Our target was 8-oxo-dGTP diphosphatase, a bacterial enzyme that clears oxidized nucleotides before they can be built into DNA, and the sequence we used may be one domain of it: MTHVVVGIIIKNTKPESYLLVSSIKDFGKYTGYYYPVGGHVDEGEGELGALKRETKEELNVNIIKAKKIVDTDSDIKNQKTSWYLCEIDSYNFNIDSRELKDVGFFTKEEMGKMNIWPATKKIFKKYIFNKN

The binder was a nanobody of 118 residues, and it started out as: QVQLVESGGGLVQAGGSLRLSCAASRSISSIDLMGWYRQAPGKQRELVADITNDGDTNYADSVKGRFTIARDNAKNTAYLQMNSLKPEDTAVYYCNAVYFIGSPTQLWGQGTQVTVSS

Predicted structure:
């Protein structure tokens, strides 16, 4: 079973903004598309432990608040994704340039004008932007 | 875990046609992008064509008008129809799948040889 955790990291601006990254890898049409940070849950690791580890590895910052939003399953058999809403201790990123091309905070309005992975757009629409 | 198996390569004379198939071991309805890359001896691997889950296609300039990519989700298969083949199309062709359920992931097939004789 493949288990992935994703951290939707908020910045308490007005309006709120959300941390998105893009990969350096060639994904054809999806090259440079944005998504939140995350990664695989290692054997014997808890969801929050994995999320903290991945965020530290990718951005060199620490998660200080986390609240689970939803678990989603995939058509790809035995795949589970756990989505968290998070806050971090610092916005002074040291990204791993071997994996990531870009990092930034973006508002809902800005995200509507960006290239964002479809699954990320769906989660934001359903669980983040549709709060009321 | 998803596995990709290519088939349909071989030897063909210039001007001929081949159809490559890439069968996924799982449903491909969750795969955001399927496509082919190719690598000739002494050259870097290059994109040939890809197709999104929605059916949007993209082609390298060198193959536009000659190659057609399609996917059949009911058969868990993507196809590359290669017409008007040229010797410079000679390469190992690799199926590639990209999916996203929390982070971008790539899978690669083993490759199938296409050889176009003059």
């Amino acid at each position: 079973m493949t288990h992935v955790v994703v951290g939707i990291i908020i910045k308490n601006t007005k309006p709120e903004s959300y941390l998105l990254v893009s990969s350096i890898k060639d994904f054809g049409k999806y090259t440079g598309y944005y998504y939140p940070v995350g990664g695989h849950v290692d054997e014997g690791e808890g969801e929050l432990g994995a999320l903290k580890r991945e965020t530290k590895e990718e951005l060199n910052v620490n998660i200080i608040k986390a609240k689970k939003i939803v678990d989603t399953d995939s058509d790809i058999k035995n795949q589970k994704t756990s989505w968290y809403l998070c806050e971090i201790d610092s916005y002074n990123f040291n990204i791993d340039s071997r994996e990531l091309k870009d990092v930034g905070f973006f508002t809902k309005e800005e995200m509507g004008k960006m290239n964002i992975w479809p699954a990320t757009k769906k989660i934001f629409k359903k669980y983040i932007f549709n709060k009321n | 875990q998803v596995q990709l198996v290519e088939s349909g390569g071989g030897l063909v004379q210039a001007g001929g046609s081949l159809r490559l198939s890439c069968a996924a071991s799982r449903s491909i309805s969750s795969i955001d992008l399927m496509g082919w890359y190719r690598q000739a001896p002494g050259k870097q691997r290059e994109l040939v064509a890809d197709i999104t889950n929605d059916g949007d296609t993209n082609y390298a300039d060198s193959v536009k008008g000659r190659f057609t990519i399609a996917r059949d989700n009911a058969k868990n298969t993507a196809y590359l129809q290669m017409n008007s083949l040229k010797p410079e199309d000679t390469a190992v062709y690799y199926c590639n799948a990209v999916y996203f359920i929390g982070s971008p992931t790539q899978l690669w097939g083993q490759g199938t040889q296409v050889t176009v004789s003059s």

Numbering is sequential along each chain. Everything here, structures and binding changes alike, was computed by a structure prediction model; nothing was measured.

The site on the target combined an aromatic, greasy patch (F27, Y30, Y35, W83, W117) with two lysines, K29 and K77, and a polar stretch around S74 and D75. In the starting model, the binder's third loop laid V98, F100 and P104 over the aromatic patch. From the first two loops, S29 hydrogen-bonded to the target's D75, D56 formed a salt bridge with K29, and L33 sat against Y30. Each round was compared with the best design so far, the parent.

Round one paired L33I, in the first loop, with V98M, in the third. L33 had packed against the target's Y30, and V98 against F27 and W117. Consider the two together: relative to the parent, predicted affinity was lowered, and the parent stayed. I33 now reached W117 and P118 as well, and M98 added Y30, but the whole pose shifted, and the D56 salt bridge to K29 disappeared. That lost charge pairing may have mattered, though we couldn't divide the blame between the mutations.

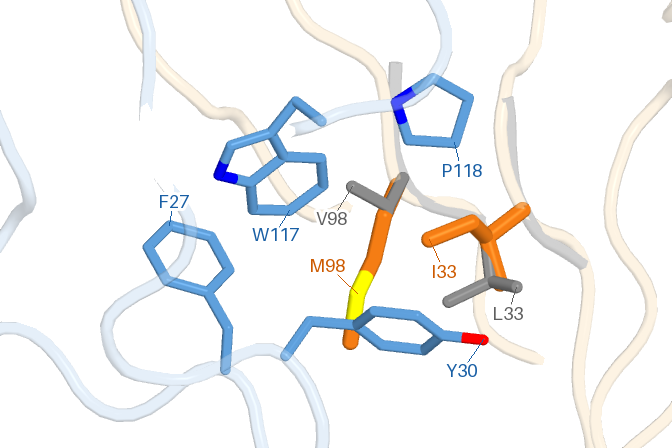
L33I and V98M near target residues F27, Y30, W117 and P118, with the old side chains in gray, the new ones in orange and the target's residues in blue. Throughout, dashed lines are the polar contacts of just the one model drawn; some don't hold up in repeat predictions, and the text doesn't count them.

Round two was a single mutation, I28V, in the first loop. I28 had no steady contact with the target. The predicted effect on binding was roughly neutral, so the parent stayed. V28 did touch the target's I76, but L33 lost its packing on Y30, and one small contact may simply have offset another.

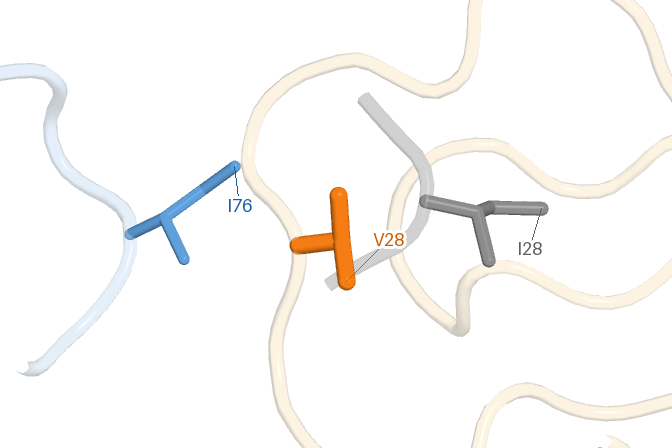
I28V beside target residue I76.

Round three put L33I together with I101W, in the third loop. I101 had packed on the target's Q79, and its backbone had hydrogen-bonded to T81. Given this pair, the model would expect binding to be greatly diminished, and we kept the parent. Neither new side chain could be placed with confidence. Tryptophan's bulk is a reasonable suspect, since L33I had not caused such a collapse in its earlier pairing, but that is only an inference.

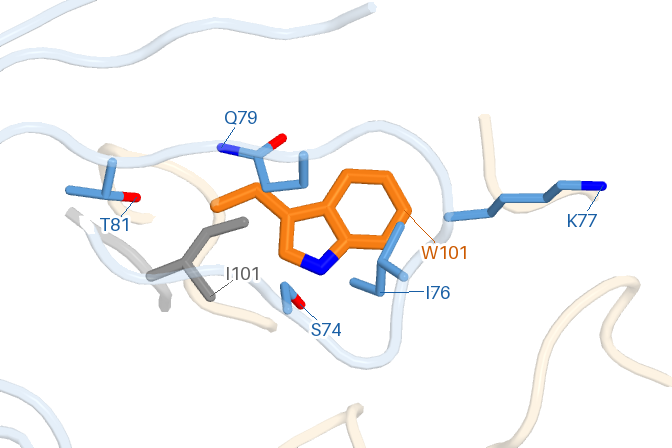
I101W, laid onto the parent's pose, near target residues S74, I76, K77, Q79 and T81.

Round four was Q106G, late in the third loop. Q106 had hydrogen-bonded to the backbone of the target's D26 and packed on F27. The Q106G variant was predicted to be a weaker binder than the parent, which therefore stayed. G106 only grazed F27. Glycine has no side chain with which to replace either contact, and that probably contributed.

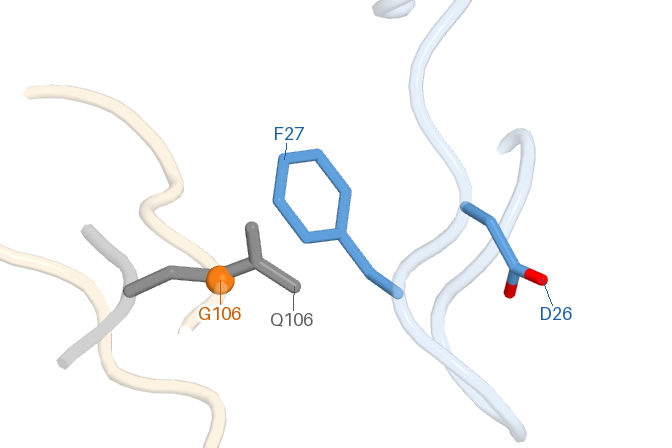
Q106G near target residues D26 and F27.

Round five brought back I28V, now with T105D in the third loop. Neither I28 nor T105 had a steady contact in the parent. Binding was again what we examined, and the prediction was a gain over the parent, so both mutations were carried forward. V28 packed on the target's D75 and I76, while D105 formed a salt bridge with K77. An acid facing a lysine is the likelier source of the gain, because I28V alone had been about neutral, but T105D was never tried by itself.

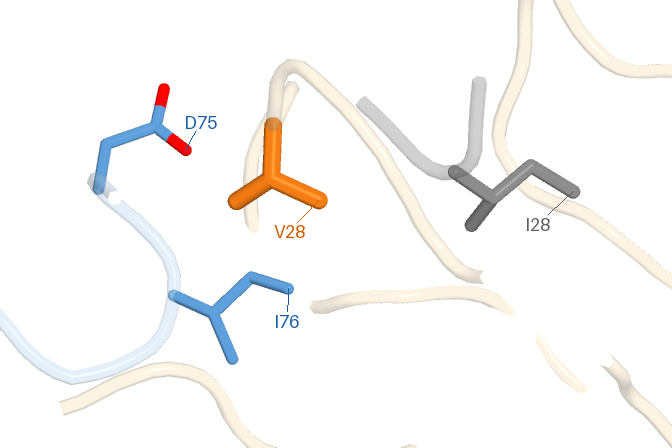
I28V near target residues D75 and I76.

Round six was L33F. In the new parent, L33 packed on the target's G28, K29 and Y30. Consider the larger aromatic ring there: relative to the parent, predicted affinity was lowered sharply, and L33 stayed. F33 gained F27 but gave up K29, and elsewhere the binder's Y37 lost its contacts with D26. The added bulk may have disturbed its neighbors.

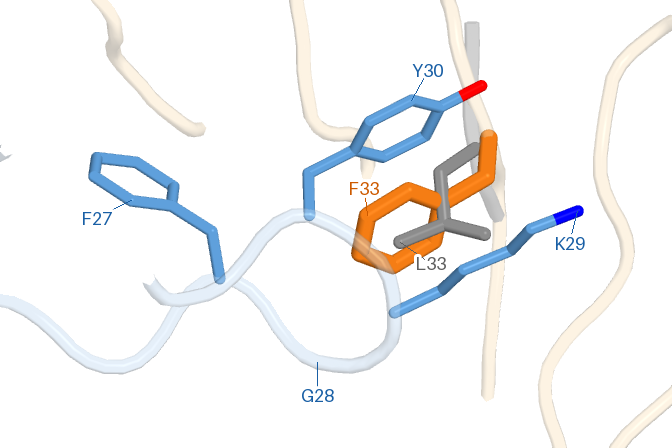
L33F near target residues F27, G28, K29 and Y30.

Round seven combined Y99F and I101D, both in the third loop. Y99 had packed on the target's I76 and K77 and hydrogen-bonded to K77; I101 had packed on S74. The predicted effect on binding was favorable, and both mutations were carried forward. F99 kept the packing without the hydrogen bond. D101 still packed on S74, and its backbone now hydrogen-bonded to Q79. The contacts don't tell us which mutation brought the gain.

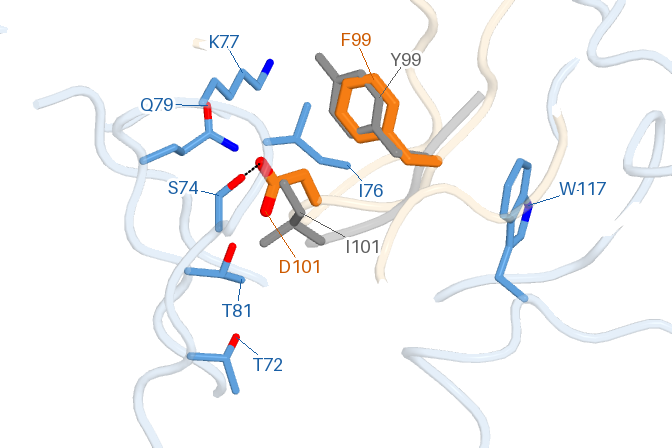
Y99F and I101D near target residues T72, S74, I76, K77, Q79, T81 and W117.

Round eight tried P104V with D105E. P104 had packed on the target's F27, Y35 and W117, and D105 held its salt bridge to K77. Given this pair, the model would expect binding to be much diminished, and the parent stayed. E105 kept the salt bridge and added contacts with H40 and Q79, whereas V104 lost Y35. So loss of charge can't be the explanation; the weaker aromatic packing might be part of it, but the pair was never separated.

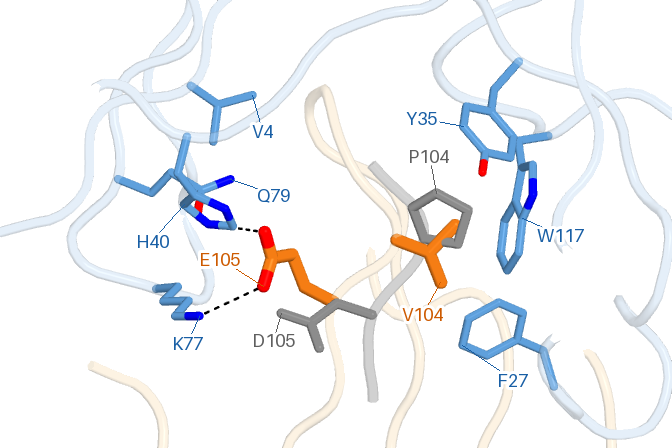
P104V and D105E near target residues V4, F27, Y35, H40, K77, Q79 and W117.

Round nine was F99S with D101A. F99 had packed on the target's I76 and K77; D101 had packed on S74, with its backbone bonded to Q79. This variant was predicted to be a far weaker binder than the parent, which we kept. S99 held on to I76 but not K77, and A101 lost S74 while its backbone bonded to both Q79 and T81. Serine is small and polar, a poor stand-in for an aromatic ring, though A101 may have contributed too.

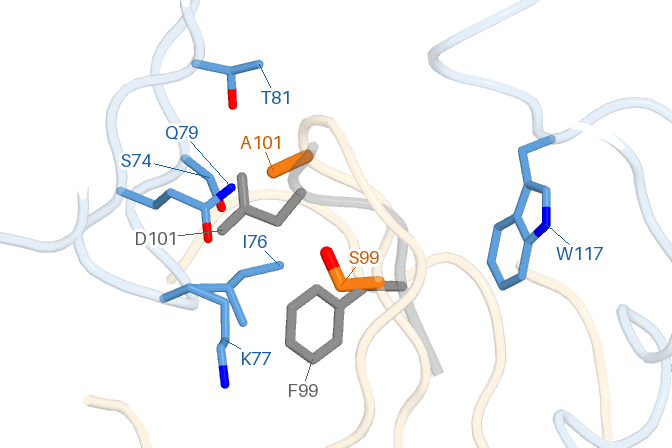
F99S and D101A near target residues S74, I76, K77, Q79, T81 and W117.

Round ten was S103T, in the third loop, where S103 had no steady contact. Binding was examined once more, and the prediction was approximate parity with the parent, which stayed. T103 came only marginally near the target's V4 and G39, so one extra methyl group had little to act on.

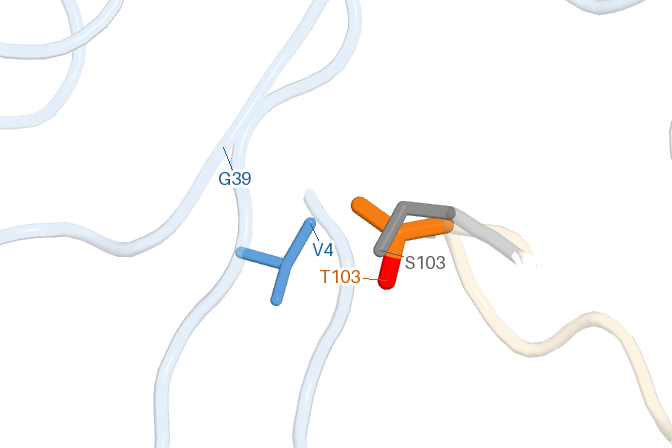
S103T near target residues V4 and G39.

Round eleven was D101R. D101 packed on the target's S74, and its backbone bonded to Q79. Consider this reversal of charge: relative to the parent, predicted affinity was neither clearly raised nor lowered, and D101 stayed. R101 formed a salt bridge with D75, but the binder's S30 lost its hydrogen bond to that same D75, and Y37 lost D26. The gains and losses may have canceled.

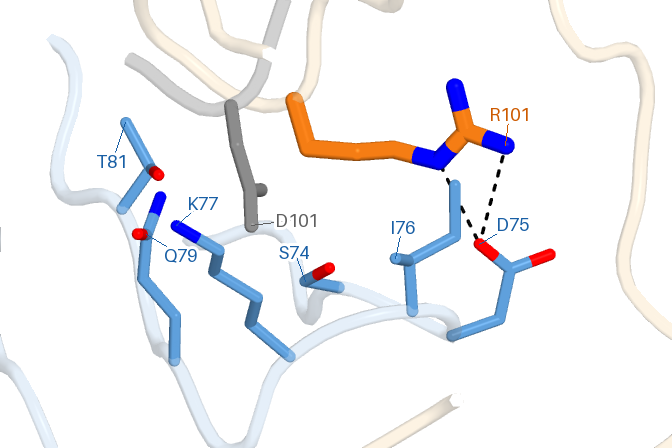
D101R near target residues S74, D75, I76, K77, Q79 and T81.

Round twelve was L33A, at a residue that packed on the target's G28, K29 and Y30. The predicted effect on binding was favorable, and A33 was carried forward. A33 itself touched only Y30, but the binder's D50 now packed on G28 and K29, and T52 on Y30. A smaller side chain may have left its neighbors room to settle.

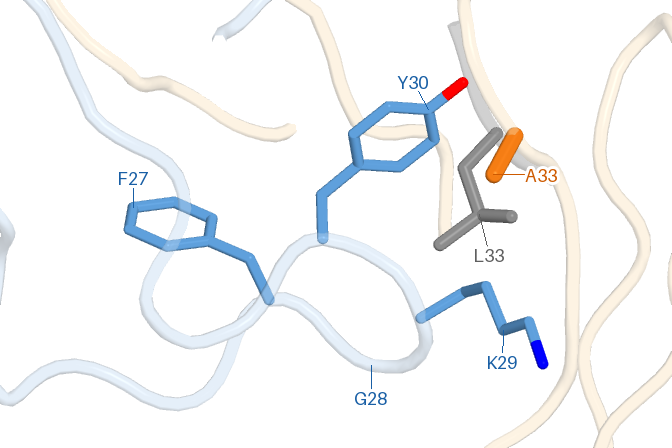
L33A near target residues F27, G28, K29 and Y30.

Round thirteen was D105V, at the residue holding the salt bridge to the target's K77. Given this mutation, the model would expect binding to be greatly diminished, and D105 stayed. V105 made only slight contact with F27 and K77. An uncharged side chain can't pair with a lysine, which is the likely reason.

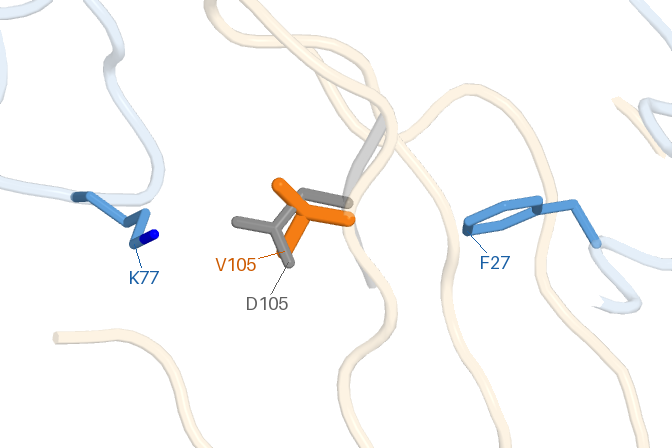
D105V near target residues F27 and K77.

Round fourteen joined D50L, in the second loop, to G102W, in the third. D50 had packed on the target's G28 and K29 and hydrogen-bonded to K29's backbone; G102 had only brushed V4, V6 and T81. This variant was predicted to be a far weaker binder than the parent, which stayed. L50 kept the packing but not the hydrogen bond, which leucine's side chain can't make. W102 packed on V4, G38 and G39, and its bulk may also have hurt.

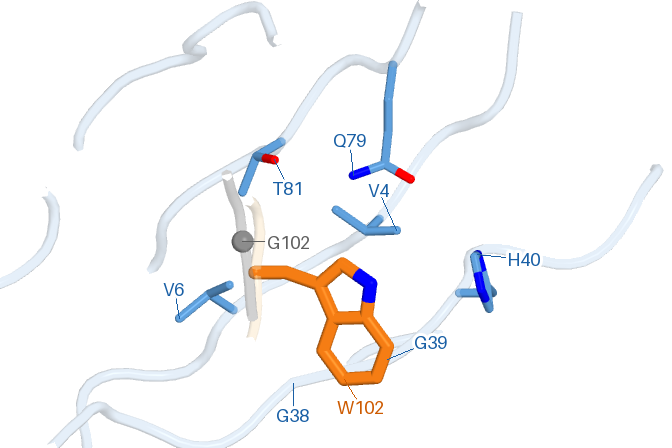
G102W near target residues V4, V6, G38, G39, H40, Q79 and T81.

Round fifteen put A33L with D105R. A33 had packed on the target's Y30, and D105 was paired with K77. Binding was examined a last time, and the prediction was a large loss relative to the parent. L33 still packed on Y30, while R105 hydrogen-bonded to H40 in place of the salt bridge. Arginine's positive charge near K77 was probably unfavorable, though A33L may have added to the loss.

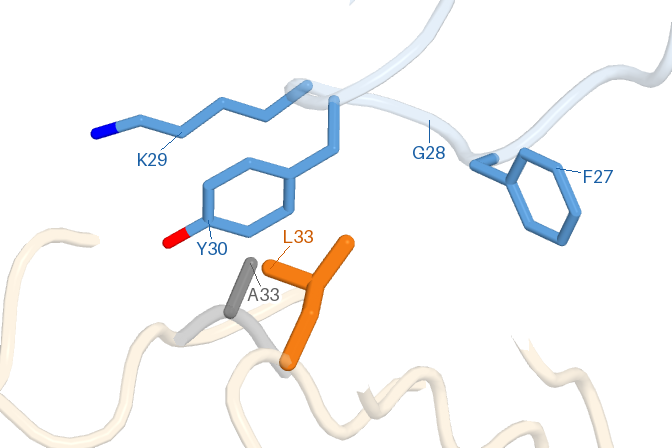
A33L near target residues F27, G28, K29 and Y30.

That left the parent from round twelve as the best overall, carrying I28V, L33A, Y99F, I101D and T105D, and predicted to bind far better than the start: QVQLVESGGGLVQAGGSLRLSCAASRSVSSIDAMGWYRQAPGKQRELVADITNDGDTNYADSVKGRFTIARDNAKNTAYLQMNSLKPEDTAVYYCNAVFFDGSPDQLWGQGTQVTVSS

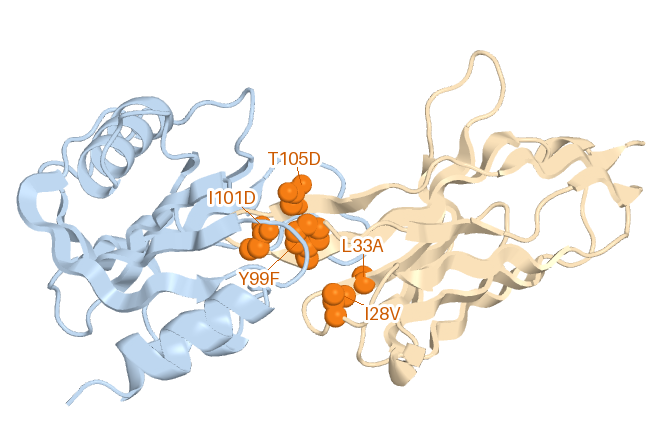
The whole final complex, with the target in pale blue, the binder in pale orange and the side chains that differ from the start as orange spheres.

So what does this target seem to want? The predictions favor an acid at 105, facing K77. Valine there fared badly alone, arginine fared badly alongside A33L, and glutamate remains unsettled because it came with P104V. At 33 they favor a small side chain: alanine beat leucine, and phenylalanine was much worse.

At 99, an aromatic ring over I76 and K77 looks sensible, with serine disfavored only as part of a pair. V98, F100 and P104 cover the aromatic patch around F27, Y35 and W117; the changes tried at 98 and 104 came in losing pairs, and F100 was never tested. Q106 is worth keeping over glycine, even though its hydrogen bond to D26 was absent from the final model. D50, bonded to K29's backbone, also looks worth keeping, with less certainty.

Position 101 accepted either charge, while 28 and 103 tolerated small changes. What the predictions warn against most clearly is removing the acid at 105 or adding bulk at 33; tryptophan at 101 or 102 is a further, less certain risk.